# Side-chain changes in a nanobody against a helix-turn-helix regulator

The target was a helix-turn-helix transcriptional regulator from Hyphomonadaceae, possibly a single domain of it: MSKKNLPLCPVSRTAFIIGSRWTSEIIRELVDHGPRRFSDFEAALAGIAPNTLSNRLKMLEDHDVISRKIYDTHPPRSEYHLTDKGLKMRPIIDAMRLWGQQSS

The starting nanobody had the sequence: QVQLQESGGGLVQPGGSLRLSCAASGDISSIYSFGWYRQAPGHQRELVAVKYDGGLELYTESVKGRFTISRDNARKMVYLQMNSLKPEDTAVYYCNALDVRRYRSGVSFYDYWGQGTQVTVSS

Here is the predicted structure of the unmutated complex.
């Protein structure tokens, strides 16, 4: 018999992934631009600290929203990709975009 | 490879209607969504409507109840029915198709764009 936690509210499950500062923008970058390197996120997300970015990427990887591929050559570099689970977040990002278009 | 061609734009008076069409050519079997974007002079391109493969539709707030996105997969057509048009709807409208590209390490989206069709709402 598996351990059973109480069911989480679906909004709470989503907020766990996207509720921290920068996390939705990290997902947006992959949604809008495809695979990205760490430096691509730094450029796109002005003001993010490198350790914050690293922690957010690790959290997203741990939840199977993104995956990391080692980009070859000198020196080796990581590339981040959406997973199938992460791909399904596209409508959430689009809804945030639509809301944001209204906030002027 | 997908190619998109919009048609149906034009000049219309406030309160009028237009139906935009987007003809898709090529293999659309992996298309995740079709959408319509618009860009007015001096503004950034904005998402107007999107229809996902599972049937979910999203609309920008200013067009809800007035615009309807639809698709005909057999004819490879995407439409935007625009009713009760207002001067603020004036823009170049772009058809978008969102392809899913799959790799061993993940997935990514690839956007296909049409060249745009002008809609002008003015008395």
């Amino acid at each position: 018999m598996s351990k059973k936690n109480l069911p989480l509210c679906p909004v709470s499950r989503t907020a766990f992934i996207i509720g921290s500062r920068w996390t939705s923008e990290i997902i947006r970058e992959l949604v809008d631009h495809g695979p990205r390197r760490f430096s691509d996120f730094e450029a796109a997300l002005a003001g993010i600290a490198p350790n914050t970015l690293s922690n957010r990427l690790k959290m997203l990887e741990d939840h199977d929203v993104i995956s990391r591929k080692i980009y070859d050559t000198h020196p080796p570099r990581s590339e981040y990709h959406l997973t199938d689970k992460g791909l399904k977040m596209r409508p959430i990002i689009d809804a945030m975009r639509l809301w944001g278009q209204q906030s002027s | 490879q997908v190619q998109l061609q919009e048609s149906g734009g034009g000049l219309v008076q406030p309160g009028g209607s237009l139906r935009l069409s987007c003809a898709a050519s090529g293999d659309i079997s992996s298309i995740y969504s079709f959408g319509w974007y618009r860009q007015a002079p001096g503004h950034q391109r904005e998402l107007v409507a999107v229809k996902y493969d599972g049937g979910l539709e999203l609309y920008t707030e200013s067009v809800k109840g007035r615009f309807t996105i639809s698709r005909d997969n057999a004819r490879k057509m995407v439409y935007l029915q625009m009713n009760s048009l207002k001067p603020e709807d004036t823009a170049v409208y772009y058809c978008n198709a969102l392809d899913v590209r799959r790799y061993r390490s993940g997935v990514s989206f690839y956007d296909y764009w049409g060249q745009g069709t002008q809609v002008t709402v003015s008395s």

The site centred on a helical stretch of the target from Asp84 to Gln102. The nanobody's CDR2 and framework lay along its later turns, while CDR1 and CDR3 met Leu87 and Arg90, and CDR3 reached on to Val31 and the strands bearing Ser67 and Leu82. Residues are numbered sequentially along each chain, not by an antibody scheme.

All structures were predicted, and the rankings were computed from them rather than measured. Each variant was made from the best design so far, the incumbent, and replaced it only by ranking better.

## The surface around target Leu87 and Arg90

L98T ranked better than the starting design and became the incumbent. At this CDR3 position, leucine had packed against the target's Arg90, whereas threonine only grazed it. A small polar side chain may be an easier neighbour for a charged guanidinium group, although no new contact accounted for the gain.

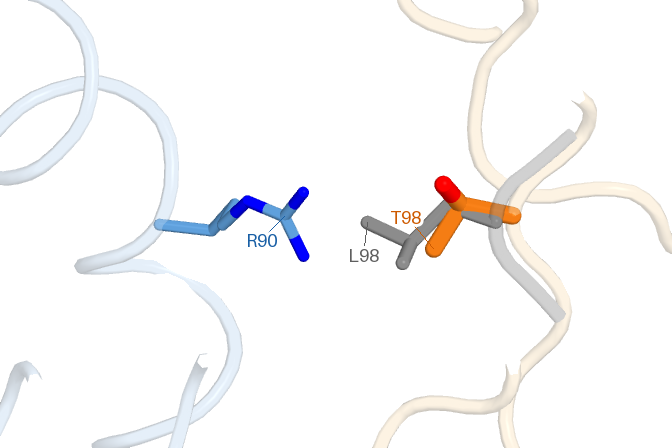
Close-up of L98T beside target Arg90, with the old side chain in gray, the new one in orange and the target in blue. Dashes in these pictures mark polar contacts in a single prediction; only those that persist from model to model count as bonds in the text.

Y32Q, in CDR1, scored below the incumbent. The tyrosine had rested on target Leu87 and Arg90 and hydrogen-bonded to the Leu87 backbone, but glutamine kept only a faint contact with Leu87. The ring's broad face was probably missed, and new packing between binder Tyr103 and target Pro35 did not compensate.

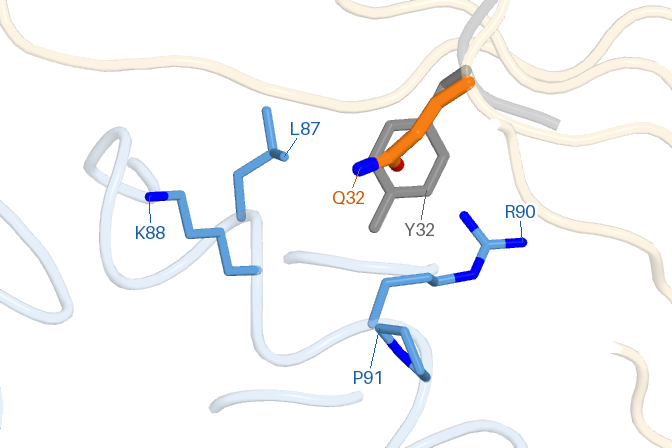
Close-up of Y32Q with target Leu87, Lys88, Arg90 and Pro91.

## CDR3 from the target's strands to Val31

S105V + V107G ranked far worse. Binder Ser105 had made a backbone hydrogen bond to target Ser67 and packed on Lys69, while binder Val107 had paired backbone to backbone with target Leu82 and lain against Leu82, Thr83 and Leu87. Neither replacement held a steady contact, and the pose shifted. Binder Thr98 and Asp111 gained polar bonds to target Arg90, but Phe109 left target Val31 and Leu82. The two swaps together appeared to have unfastened the loop from the strands.

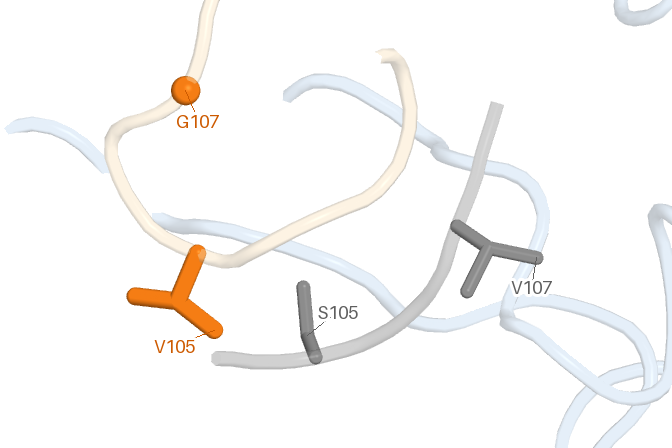
Close-up of S105V + V107G, with the earlier binder superimposed on the variant's pose and no target residue within drawing range.

S105Y + V107A scored above the incumbent, and both swaps were kept. Both backbone hydrogen bonds survived. Tyr105 packed on target His81 as well as Lys69, and Ala107 still touched Leu87 despite its smaller size. Elsewhere in the binder, Asp111 formed a salt bridge with target Arg90 and Tyr32 stopped packing on Leu87. Neither swap could be credited alone, but valine was evidently not needed to hold the backbone pairing.

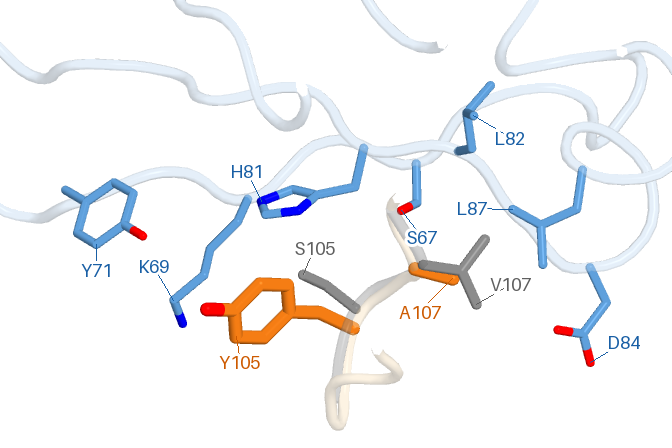
Close-up of S105Y + V107A among target residues including Ser67, Lys69, His81, Leu82 and Leu87.

With F109W, the design ranked far worse. Phenylalanine had sat against target Val31, Leu82, Leu87 and Arg90, and tryptophan reached all of these except Leu82. Binder Tyr32 also lost its hydrogen bond to the target's Leu87 backbone, and Tyr105 came away from His81. The larger indole probably fitted this mostly hydrophobic patch poorly and disturbed its neighbours.

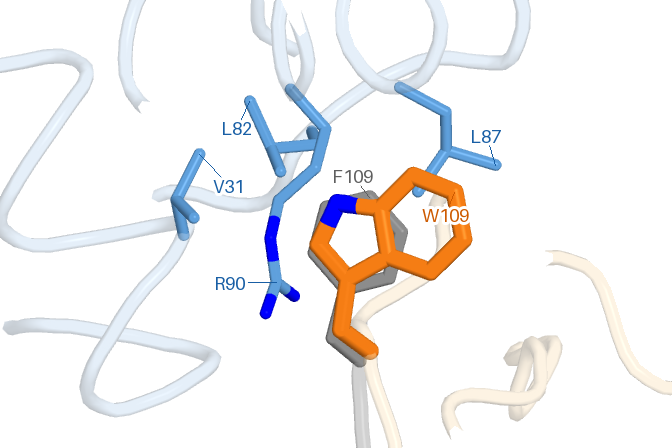
Close-up of F109W with target Val31, Leu82, Leu87 and Arg90.

D111W ranked better and was carried forward. The aspartate's salt bridge to target Arg90 gave way to an indole that packed on Val31, Asp32 and Arg90 and hydrogen-bonded to the Val31 backbone. Binder Ser33 and Tyr52 gained contacts with Arg90, and Leu47 with target Arg97, although Tyr32 lost its bond to the Leu87 backbone. Tryptophan offers both a flat surface and a hydrogen-bond donor, which seemed to suit this spot better than a negative charge.

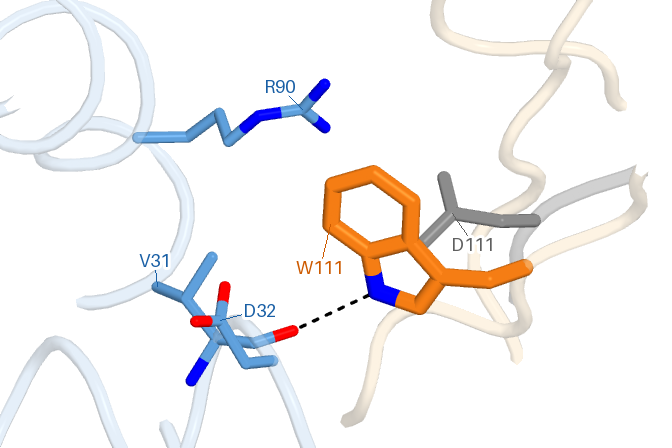
Close-up of D111W with target Val31, Asp32 and Arg90.

## CDR2 along the target helix

L58F + G106S scored below the incumbent. In CDR2, Phe58 added target Pro91 to the leucine's contact with target Leu98. In CDR3, Ser106 packed on target His81, which glycine had only brushed, but neighbouring Tyr105 lost its hold on Ser67 and Lys69. A side chain at 106 may have distorted the loop, though the two swaps were not separated.

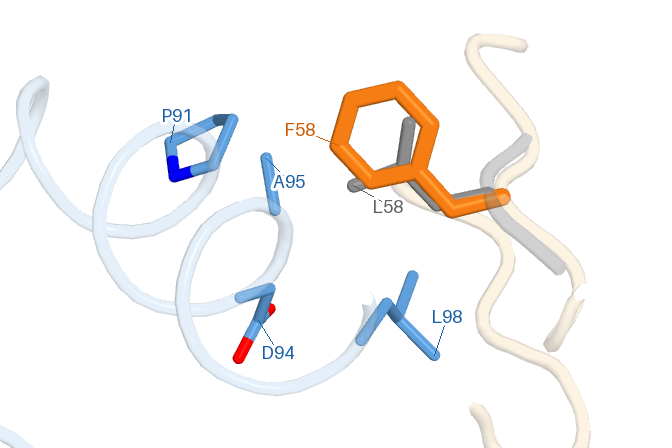
Close-up of L58F with target Pro91, Asp94, Ala95 and Leu98.

L56E left the ranking essentially unchanged and was not retained. Leucine and glutamate alike made only glancing contact with target Pro91. Indifference to so different a side chain suggested that this position lay at the exposed rim of the interface.

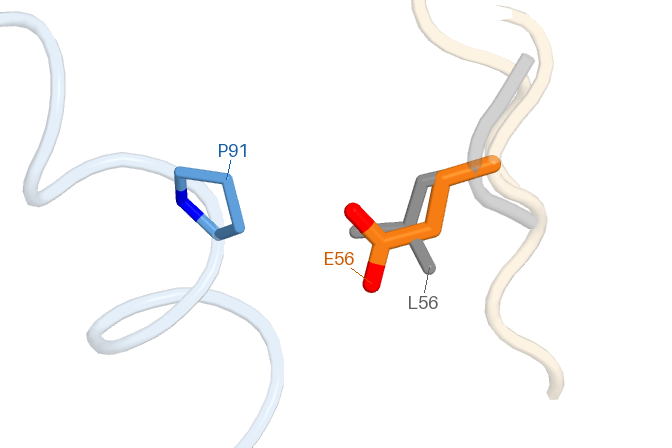
Close-up of L56E beside target Pro91.

Y52R + Y59D ranked far worse, and no reliable pose was predicted. Binder Tyr52 had packed on target Arg90 and Pro91 and hydrogen-bonded to Asp94, whereas Tyr59 had scarcely reached target Leu98. Losing the well-connected ring and bringing a positive charge next to Arg90 was a plausible cause, but without a pose the contribution of each swap remained unknown.

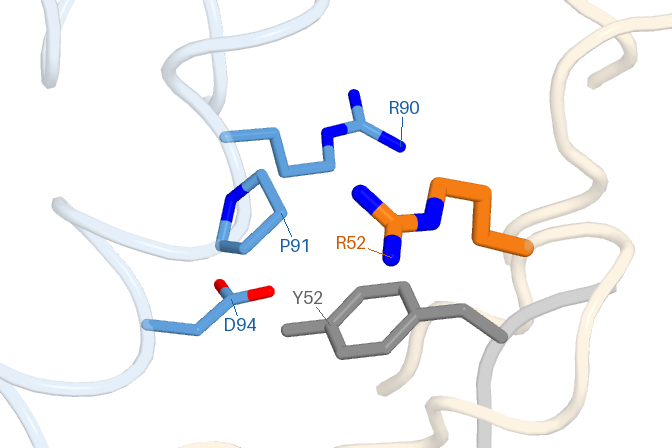
Close-up of Y52R with target Arg90, Pro91 and Asp94.

## The CDR3 loop and its neighbours

Y103A + W111N ranked worse. Binder Tyr103 had only skimmed target His81, and alanine made no lasting contact. Asn111 barely reached target Val31, Asp32 and Arg90 and lacked the tryptophan's hydrogen bond, while binder Ser33 and Tyr52 lost their contacts with Arg90. Most of the lost interface lay around 111, pointing tentatively to the missing indole.

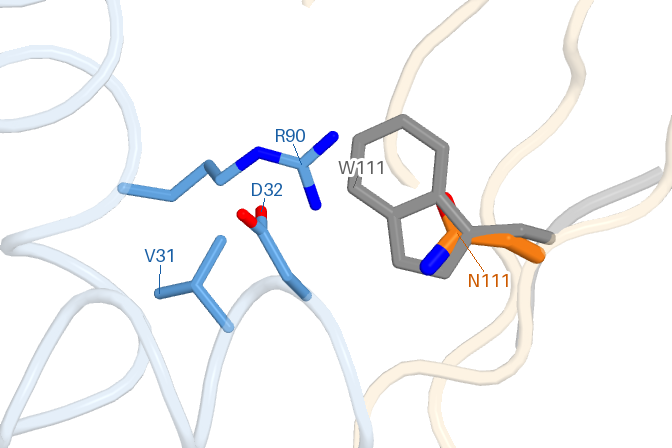
Close-up of W111N with target Val31, Asp32 and Arg90.

D53E + T98L scored far below the incumbent and gave no dependable pose. Binder Asp53 had no regular target contact, but Thr98 by now hydrogen-bonded to target Arg90, which a leucine side chain cannot do. Yet the starting design had docked with leucine here, so the swap at 53 or the altered surroundings may also have mattered.

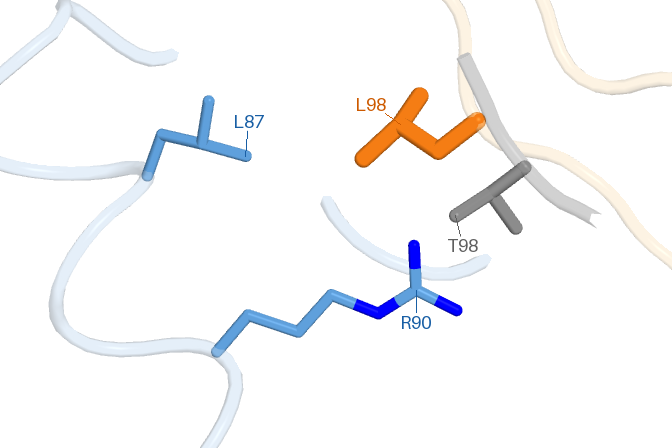
Close-up of T98L with target Leu87 and Arg90.

Y105G ranked level with the incumbent, which stayed in place. Glycine gave up the packing on target Lys69 but kept the backbone hydrogen bond to Ser67, and binder Tyr103 gained a hydrogen bond to target His81. The main chain at 105 therefore seemed to matter more than the ring.

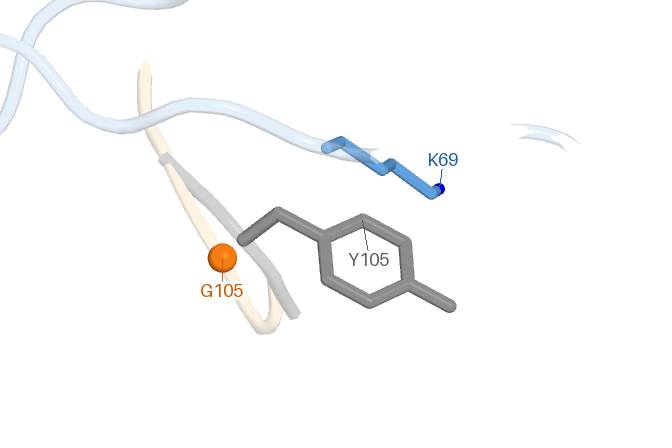
Close-up of Y105G beside target Lys69.

Y59K + S108R ranked better, and the pair entered the incumbent. Lys59, like the tyrosine, hardly touched target Leu98. Arg108 extended the serine's contact with target Pro35 to Gly34, presumably through its greater reach along that loop. Binder Tyr103 gained a hydrogen bond to target His81, while Glu61 lost its packing on Gln102. The contacts pointed more to 108 than to 59, but neither swap was tested alone.

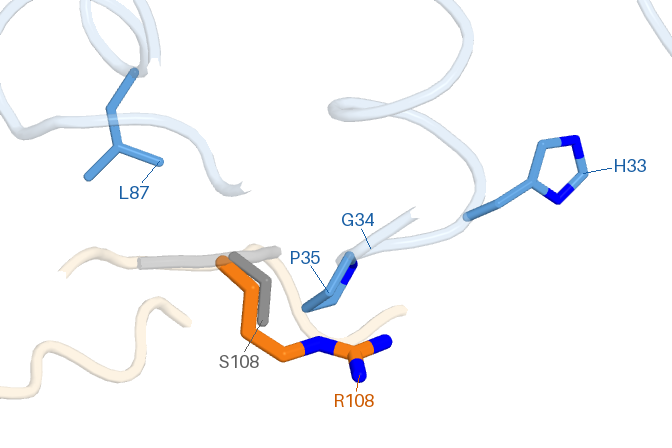
Close-up of S108R with target His33, Gly34, Pro35 and Leu87.

Y105D + W111E scored far below the new incumbent. Asp105 stayed in touch with target Ser67 and Lys69 but not His81. Glu111 replaced all the tryptophan's contacts with a salt bridge to target Arg90, and binder Ser33, Tyr52 and Thr98 lost their contacts with that arginine. Since glycine had been tolerated at 105, the loss of tryptophan was the likelier cause, though a charge at 105 could have added to it.

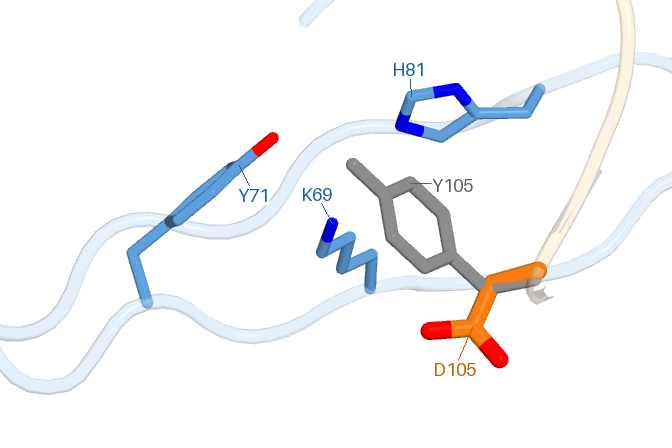
Close-up of Y105D with target Lys69, Tyr71 and His81.

T98I + G106N also ranked far worse. Ile98 packed on target Arg90 in place of the threonine's hydrogen bond, and Asn106 made only slight contact with Ser67 and Lys69. Binder Tyr105 let go of both these target residues, just as it had with serine at 106. A few contacts gained elsewhere did not offset this. The repeated loss suggested that the loop needed glycine's conformational freedom at 106.

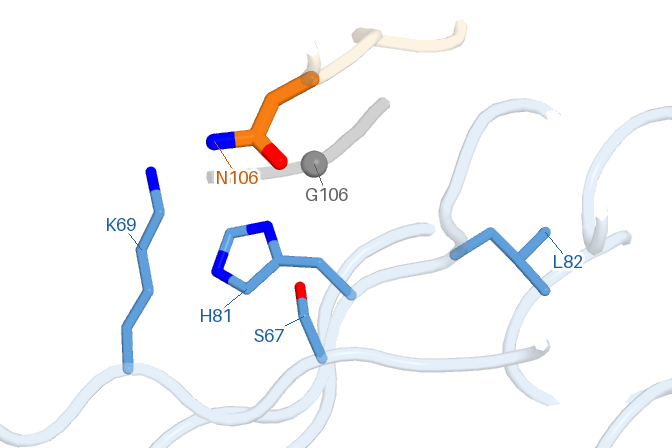
Close-up of G106N with target Ser67, Lys69, His81 and Leu82.

T98D fell far below the incumbent in the ranking. Aspartate turned the hydrogen bond with target Arg90 into a salt bridge, while binder Trp111 lost its packing on target Val31. These changes alone hardly explained so large a drop. A carboxylate may have been costly to strip of water in this crowded spot, where a neutral hydroxyl could bond more cheaply.

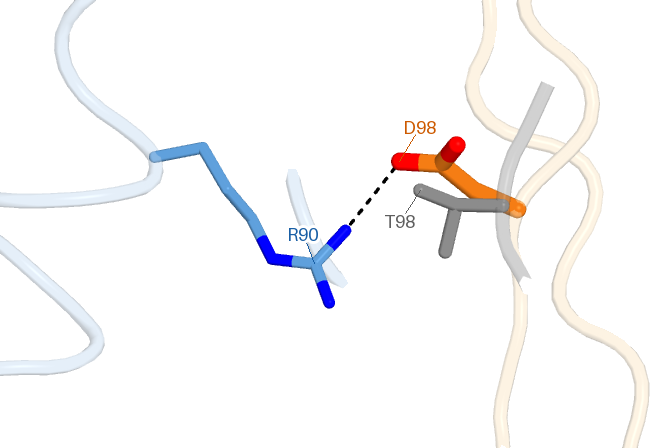
Close-up of T98D beside target Arg90.

R102Y + F109Y ranked worse. Tyr102 packed on target Leu87 but forfeited the arginine's salt bridge with Asp84. Tyr109 added a hydrogen bond to the target's Leu87 backbone yet, like tryptophan, lost Leu82, and binder Tyr32 came off Arg90. Either the missing ion pair or the less snug ring could have been responsible.

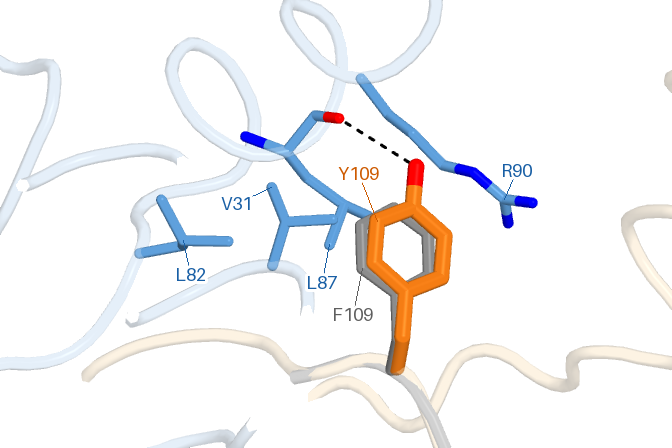
Close-up of F109Y with target Val31, Leu82, Leu87 and Arg90.

Y32H + F109A scored below the incumbent as well. His32 only grazed target Arg90, on which the tyrosine had packed. Ala109 kept just a trace of contact with target Val31 and Leu87, and binder Trp111 lost its packing on Val31. Shrinking both aromatic side chains probably left the centre of the interface underfilled.

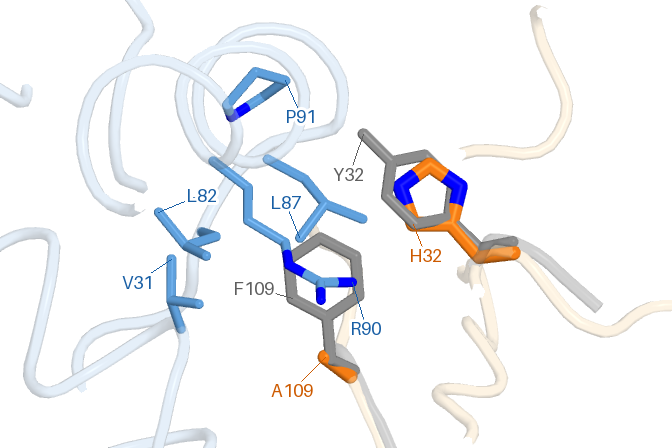
Close-up of Y32H + F109A with target Val31, Leu82, Leu87, Arg90 and Pro91.

## What the target asks of a binder

The best design carried Y59K + L98T + S105Y + V107A + S108R + D111W. It ranked far better than the start, and its interface was predicted with confidence.

Its sequence was: QVQLQESGGGLVQPGGSLRLSCAASGDISSIYSFGWYRQAPGHQRELVAVKYDGGLELKTESVKGRFTISRDNARKMVYLQMNSLKPEDTAVYYCNATDVRRYRYGARFYWYWGQGTQVTVSS

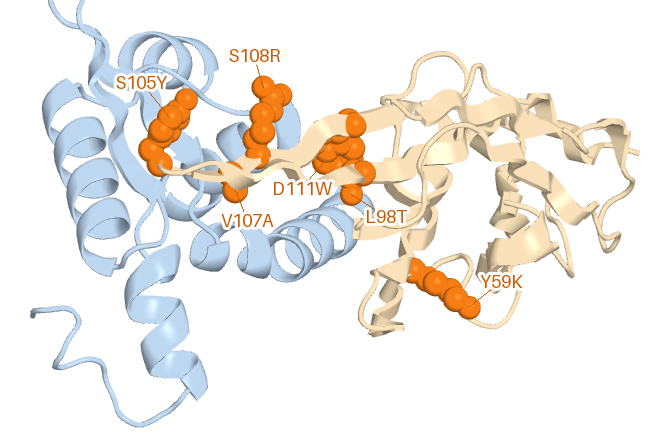
The whole final complex, with the target in pale blue, the binder in pale orange and the side chains that differ from the start as orange spheres.

The predictions favoured surrounding target Arg90 with aromatic and neutral polar groups: binder Tyr32, Tyr52, Phe109 and Trp111 for packing, and Ser33 and Thr98 for hydrogen bonds. Phenylalanine at 109 was the only residue tried there that reached target Leu82 along with Val31 and Leu87, and tryptophan at 111 extended the interface across Val31 and Asp32.

Along the strands, the models favoured intact backbone hydrogen bonds from binder 105 and 107 to target Ser67 and Leu82, with glycine at 106 and alanine sufficient at 107. The best design also kept binder Arg102 paired with target Asp84 and placed Arg108 against Gly34 and Pro35, though neither was tested alone. Its Leu47 and Leu58 covered target Leu98 in the long helix. Binder position 56 and the side chain at 105 appeared to allow some freedom.

The predictions disfavoured acidic residues at binder 98 or 111, even though they formed salt bridges with target Arg90. Also best avoided, on this computed evidence, were hydrophobic side chains at 98, a side chain at 106, a larger or smaller residue at 109, and removal of the tyrosines at 32 and 52.